The binder covers a surface formed by a helix, a strand and neighbouring loops of a YbjN domain-containing protein from Corynebacterium. All structures and binding effects here are computed rather than measured, and may be mistaken.

Target, possibly one domain of the protein: MARRSHPAALRIFEAVHAWLRSVRLPVRFGHESFLVTTDHAAVEITYDPYRDALVVHGMWPKEATVDTLERLTNFVDFWNVNRIQPIGYMLTGEDASLGVGCVVHLPDASQCSAEELGDAVDHYLAMVDIFFIEMEHFLPDVCGTTVDHHPYMLRLPTMPIIESPPR

Starting minibinder, 84 residues: MTQDEALEALQDTVDQAVADGLTPDQVQAIGDQAMREVAAAWEESREGGGDFDMDPDELIRLWHRFQQFLQQVLDALEEAERRQ

Computed backbone of the complex, before any changes:
Amino acid sequence: MARRSHPAALRIFEAVHAWLRSVRLPVRFGHESFLVTTDHAAVEITYDPYRDALVVHGMWPKEATVDTLERLTNFVDFWNVNRIQPIGYMLTGEDASLGVGCVVHLPDASQCSAEELGDAVDHYLAMVDIFFIEMEHFLPDVCGTTVDHHPYMLRLPTMPIIESPPR
Amino acid sequence: MTQDEALEALQDTVDQAVADGLTPDQVQAIGDQAMREVAAAWEESREGGGDFDMDPDELIRLWHRFQQFLQQVLDALEEAERRQ
Repeated sequence: MARRSHPAALRIFEAVHAWLRSVRLPVRFGHESFLVTTDHAAVEITYDPYRDALVVHGMWPKEATVDTLERLTNFVDFWNVNRIQPIGYMLTGEDASLGVGCVVHLPDASQCSAEELGDAVDHYLAMVDIFFIEMEHFLPDVCGTTVDHHPYMLRLPTMPIIESPPR
Repeated sequence: MTQDEALEALQDTVDQAVADGLTPDQVQAIGDQAMREVAAAWEESREGGGDFDMDPDELIRLWHRFQQFLQQVLDALEEAERRQ
């Protein structure tokens, strides 16, 4: 008898990975996650077996400044009041560095077919991009310190990241 | 069978497919099928008190380690094709 959460997890990872290959998105591997870069975001895709949810986290590839903090926070609050997903959030790093992330979940992921999982990833990657496109459009003068590479610095508020450095 | 032993067997299967001159798509398909067979054998051994020395989290970790290896192999095959 297979454990319920683990057989579904492997199927889900296989399906999402196959979809990512089919659309030729370059994939890097985190600890039990996929790391993908889009035009507007550093993205981590993972499966939460406790909630049975496929989770897509997007990270803005720029660093916010103190001068932009209030405006970024206001955008995130406005977005969250007016949209169900993705849920936006502010990130604080060491040395007071600031970032913006967003997250979207597909509930009941173990009940989804491979096609439904691929469709969800496709849709959620677009939602993540739209979130950051709208943020930059709303705040066209927002500038931050550019970071050269963001996926290894991604911190997720809901699950710990266990380092698996394929560097 | 430990996670490391399973990974080595999977890597050997992929290495053989490369040595046989198979295309990247064929190597990927063989690797993915080999991983599915390991997962199925693992599930059967858990039901019958089997040979695998892995808990379920270690099986998921094995999958990720193997996919990372497979991607490196596929990248190398694509680079070799570009040089031709």

Every mutation is in the binder. Each candidate is built from and compared with the running best, which changes only where stated.

## Position 36

What does Arg36→Gln do? This helix 2 arginine only grazes target Glu14. Predicted binding is about the same. Glutamine makes no steady contact, so little seems to be at stake.

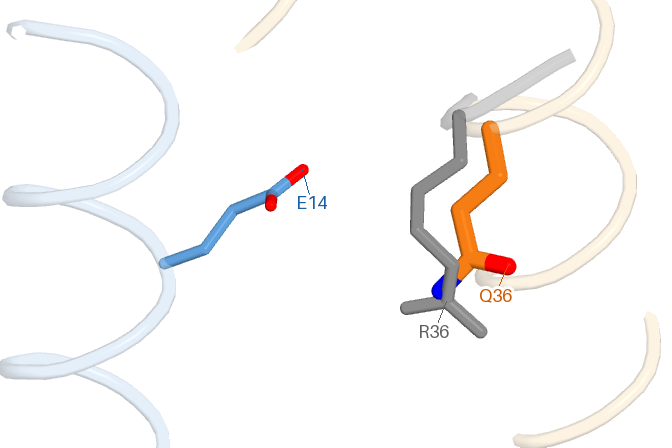
Arg36→Gln beside Glu14, with the old side chain gray, the new one orange and target residues blue. Here and below, any dashes link polar atoms that lie close in one sampled model; the text follows the consensus of the predictions, so the two can differ.

## Positions 61 and 71

How does Arg61→Thr/Gln71→Ile fare? In helix 3, Arg61 hydrogen-bonds to target His31, and Gln71 brushes target Phe29. The result is a predicted loss. No reliable pose emerges, and neither mutation can be singled out.

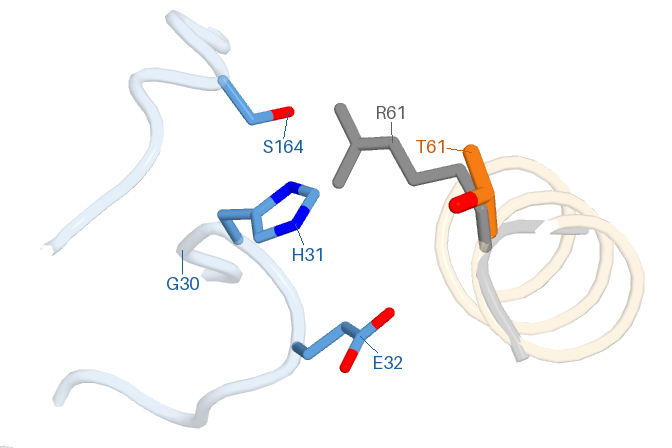
Arg61→Thr, laid onto the earlier pose, near target His31 and Glu32.

## Position 57

Does Asp57→Glu matter? This helix 3 aspartate lightly touches target His6 and Glu32. The prediction hardly moves. Glutamate keeps the charge and still skims Glu32, suggesting that length matters little here.

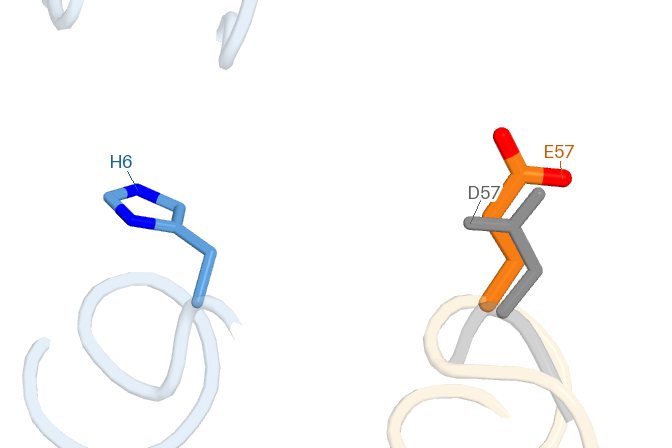
Asp57→Glu near target His6.

## Positions 46 and 47

What comes of Arg46→Glu/Glu47→Tyr? In helix 2, Arg46 lies near the like-charged target Arg3, while Glu47 has no steady partner. The candidate is predicted to bind much as before. The like-charge pairing disappears, but neither new residue engages the target.

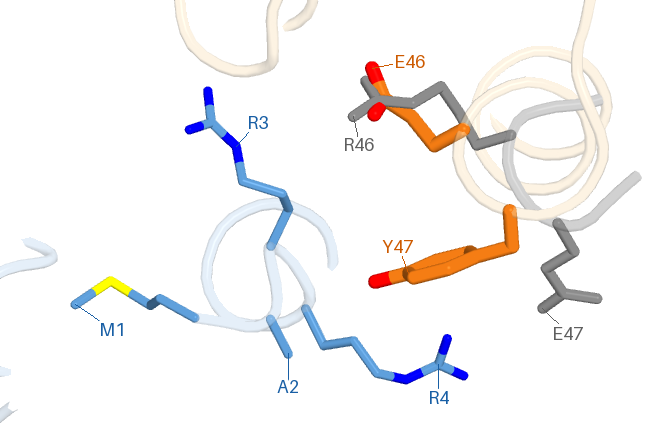
Arg46→Glu/Glu47→Tyr near target Met1, Ala2, Arg3 and Arg4.

## Position 63

What happens with Trp63→Ser? The helix 3 tryptophan rests against target Leu10, Phe13, Glu14, His17 and Phe34. A large predicted loss follows. The binder finds no dependable pose, probably because small, polar serine cannot cover this largely hydrophobic patch.

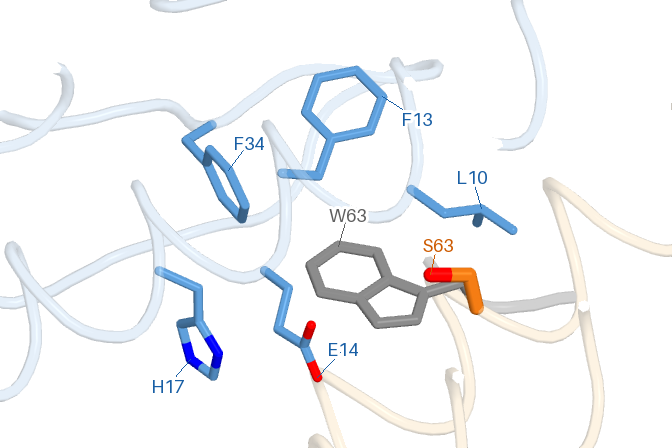
Trp63→Ser among target Leu10, Phe13, Glu14, His17 and Phe34.

## Positions 61 and 67

How about Arg61→Leu/Gln67→Asn? Arg61 hydrogen-bonds to target His31, and Gln67, in helix 3, lies against target His17 and Phe29. Predicted binding holds steady. Leucine grazes target His31 and Glu32, while the shorter asparagine keeps only Phe29. The Arg61 hydrogen bond thus appears dispensable.

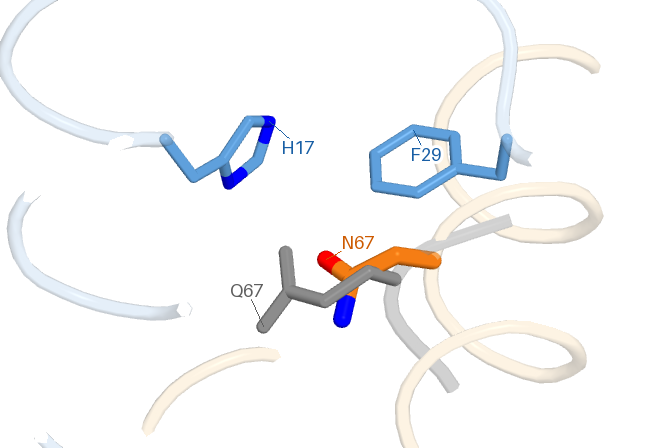
Gln67→Asn beside target His17 and Phe29.

## Position 64

What does His64→Met bring? The helix 3 histidine meets target Phe13 and Glu32 and hydrogen-bonds to the backbone of Ser33. It brings a large predicted gain and becomes the running best.

Methionine nestles against target Phe13, Glu32, Ser33 and Phe34, though binder Pro56 loses target His6. A flexible, nonpolar chain reaching between the aromatic rings seems worth more than the hydrogen bond.

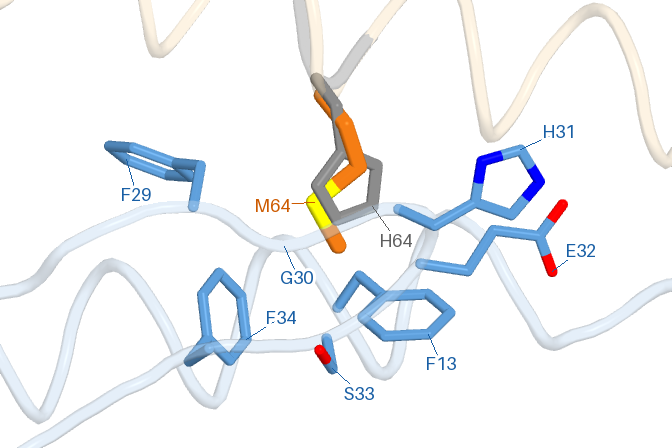
His64→Met among target Phe13, Glu32, Ser33 and Phe34.

## Positions 28 and 64

Where does Gln28→Leu/Met64→Ile lead? Gln28, in helix 2, now barely reaches target Arg21, while Met64 sits by target Phe13 and Phe34. The predicted loss is large.

In a shifted pose, Leu28 leans on target Arg21, Ile64 meets only target Phe29 and Glu32, and binder Arg61 leaves target His31. Short, branched isoleucine may fit poorly, although the leucine could also contribute.

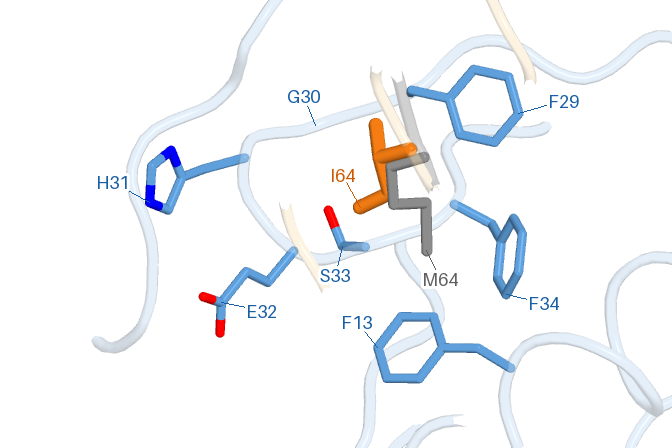
Met64→Ile near target Phe13, Phe29, Glu32 and Phe34.

## Position 80

Does Ala80→Glu register? This alanine, late in helix 3, has no steady target contact. There is no real predicted change. Glutamate finds no partner either, as expected away from the interface.

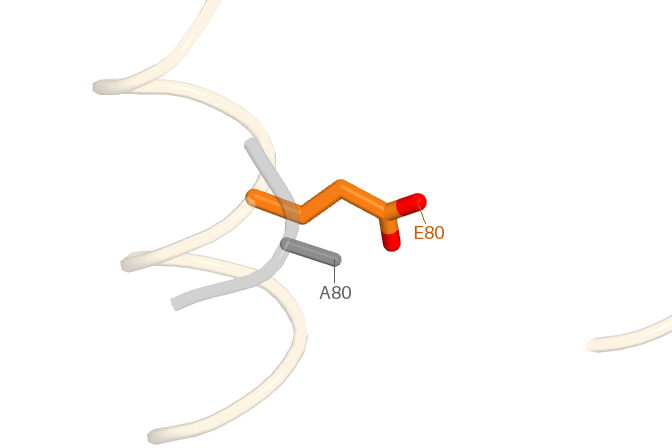
Ala80→Glu, with no target residue close enough to draw.

## Positions 64 and 72

What follows from Met64→Arg/Gln72→Glu? Met64 contacts target Phe13, Glu32, Ser33 and Phe34, whereas Gln72, also in helix 3, has no steady partner. The pair gives a large predicted loss. No trustworthy pose remains. Burying arginine's charge among aromatic rings is the likelier cause, though it is not tested alone.

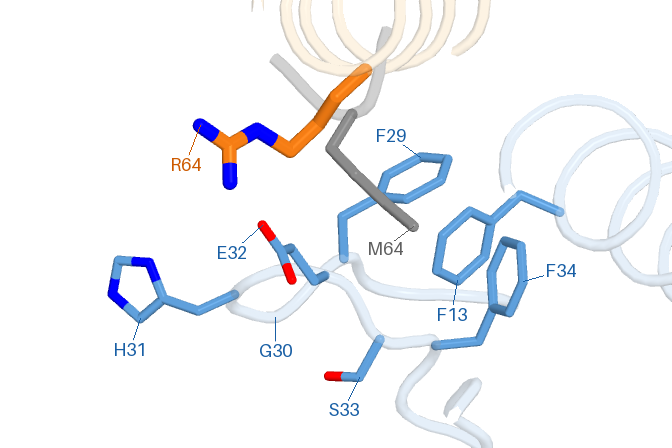
Met64→Arg near target Phe13, Glu32, Ser33 and Phe34.

## Position 71

How does Gln71→Asp turn out? The glutamine only brushes target Phe29. A predicted gain makes this the running best.

The pose shifts, and aspartate hydrogen-bonds to target His17 while touching Arg21 and Phe29. Binder Asp75 also forms a salt bridge with that arginine. A short acidic side chain plausibly suits this basic part of the target helix.

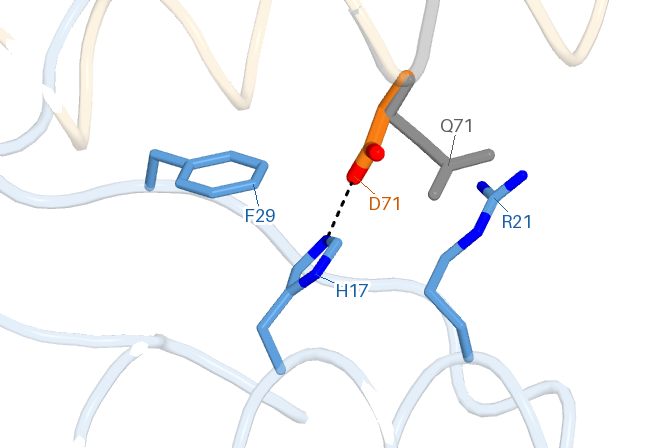
Gln71→Asp by target His17, Arg21 and Phe29, with the old binder laid onto the new pose.

## Position 43

What is the effect of Glu43→Lys? This helix 2 glutamate just touches target Pro7. The outcome is a predicted loss.

Lysine has no steady contact, and binder Arg61 gains a hydrogen bond to the backbone of target His31. These contacts do not explain the loss, though positive charge may be unwelcome near the target's arginine-rich N-terminus.

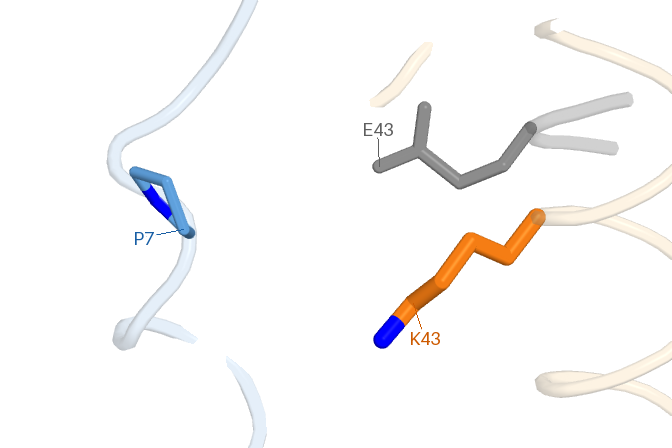
Glu43→Lys beside target Pro7.

## Position 67

What does Gln67→Phe change? The glutamine lies against target His17 and Phe29. Predicted binding stays level.

The ring spreads over target Phe13, Glu14, His17, Phe29 and Phe34. As the pose shifts, binder Met35 gains target Leu10, but Ile60 loses it, and binder Trp63 loses Phe13 and Glu14. Binder Asp32 also ends up against the like-charged Glu14. These costs may cancel the added packing.

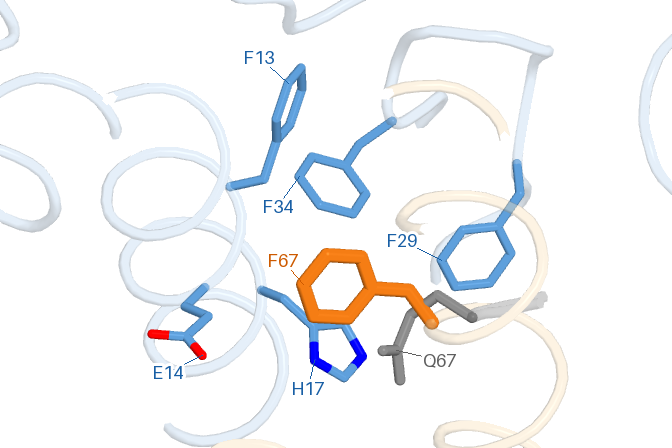
Gln67→Phe among target Phe13, Glu14, His17, Phe29 and Phe34.

## Position 63 again

How does Trp63→Thr compare? Tryptophan spans target Leu10, Phe13, Glu14, His17 and Phe34. This candidate suffers a large predicted loss.

Threonine keeps only Leu10. In the shifted pose, binder Ile60 and Gln67 lose packing, and binder Asp32 nears target Glu14. New contacts from binder Arg36 and Leu74 do not make up for it. As with serine, missing bulk is the probable cause.

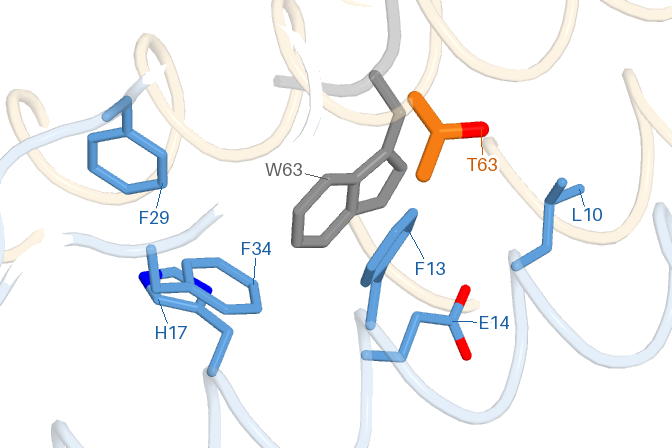
Trp63→Thr near target Leu10, Phe13, His17 and Phe34.

## Positions 32 and 67

What does Asp32→Tyr/Gln67→Phe do? Asp32, in helix 2, has no steady contact, and Gln67 touches target His17 and Phe29. Together they yield a predicted gain, and both enter the running best.

Tyrosine lies along target Glu14, His17 and Ala18, hydrogen-bonding to His17 and the Ala18 backbone. The pose shifts, and Phe67 again covers the aromatic patch, partly replacing Trp63. Binder Arg36 forms a salt bridge with Glu14, while binder Met35 and Leu74 reach target Leu10 and Arg21, respectively.

Since Phe67 alone is neutral, tyrosine appears to tip the balance, adding contacts and removing an acid beside Glu14. Whether it needs Phe67 is untested.

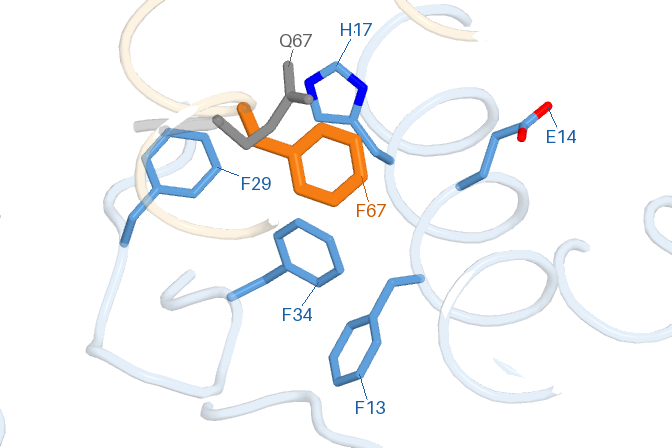
Gln67→Phe with target Phe13, Glu14, His17, Phe29 and Phe34.

## Position 36 again

What does Arg36→Gln do in this setting? The arginine now forms a salt bridge with target Glu14. The prediction is essentially unchanged. Glutamine hydrogen-bonds to Glu14 instead, so a neutral polar partner seems sufficient.

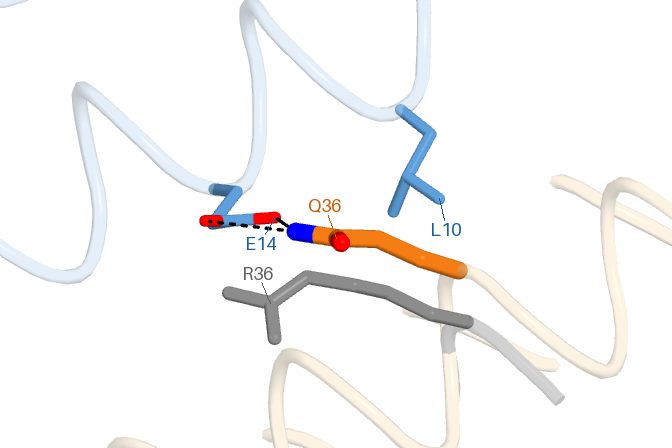
Arg36→Gln near target Leu10 and Glu14.

## Positions 32 and 68

What results from Tyr32→Leu/Gln68→Val? Tyr32 engages target Glu14, His17 and Ala18, and Gln68, in helix 3, rests on target Phe29. A large loss is predicted.

Leucine retains only Glu14, while valine touches target Phe29, Ser164 and Pro165. Binder Arg61 trades its salt bridge with target Glu32 for a hydrogen bond to His31, and binder Trp63 picks up target Ala9 and Phe13. Losing tyrosine's ring and hydroxyl is a plausible cause, but valine may share the blame.

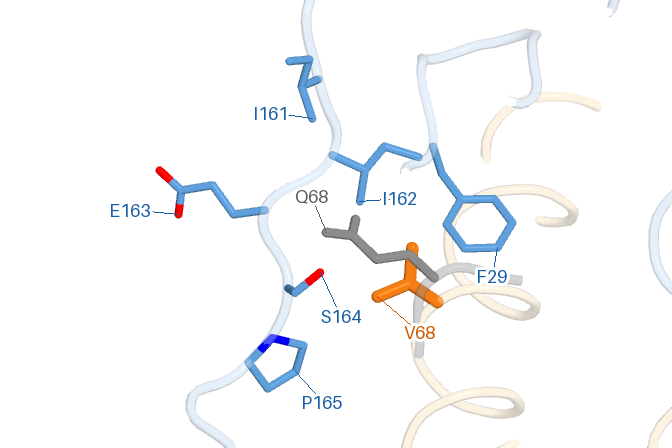
Gln68→Val near target Phe29, Ser164 and Pro165.

## Position 43 again

Does Glu43→Gln make a difference? The glutamate grazes target Pro7. Predicted binding is little altered. Glutamine makes no steady contact, suggesting that the earlier lysine's drawback is its positive charge rather than the missing acid.

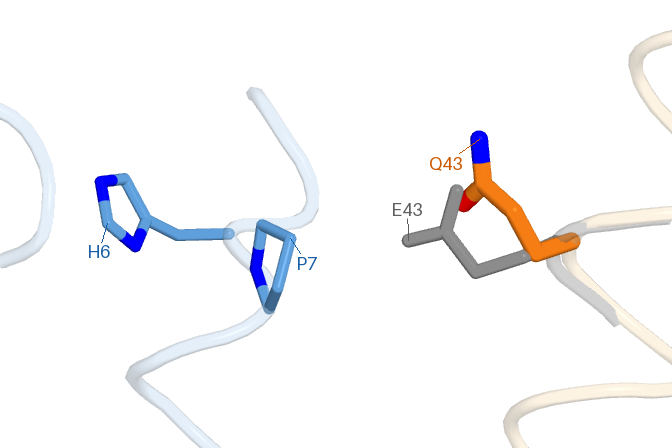
Glu43→Gln near target His6 and Pro7.

## What this target wants

The overall best carries Asp32→Tyr/His64→Met/Gln67→Phe/Gln71→Asp, with a confidently modelled interface and a large predicted gain over the start.

Final binder: MTQDEALEALQDTVDQAVADGLTPDQVQAIGYQAMREVAAAWEESREGGGDFDMDPDELIRLWMRFFQFLDQVLDALEEAERRQ

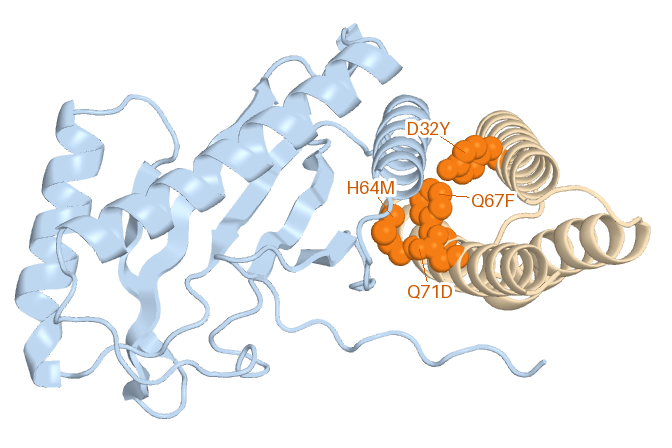
The final complex, with the target pale blue, the binder pale orange and side chains that differ from the start as orange spheres.

The predictions favor a nonpolar centre on binder helix 3, covering target Leu10, Phe13, Phe29 and Phe34. Position 64 does best with flexible methionine, and position 63 with bulky tryptophan, although its replacements are tested only before Phe67 arrives and narrows its contact to Leu10. Phenylalanine at 67 pays off in company with Tyr32, whose ring and hydroxyl suit target Glu14, His17 and Ala18.

At the edge, they favor aspartate at binder position 71, facing target His17 and Arg21. Binder Asp75 and Glu78 also pair with Arg21, and Glu78 with target Arg24, though neither is varied. Binder positions 36, 46, 47, 57 and 80 tolerate the changes tried.

The predictions argue against small polar residues at binder position 63, lysine at 43 and, less directly, an acid at 32 beside target Glu14. Isoleucine or arginine at 64 and leucine at 32 also look unfavorable, though each is seen only alongside another mutation.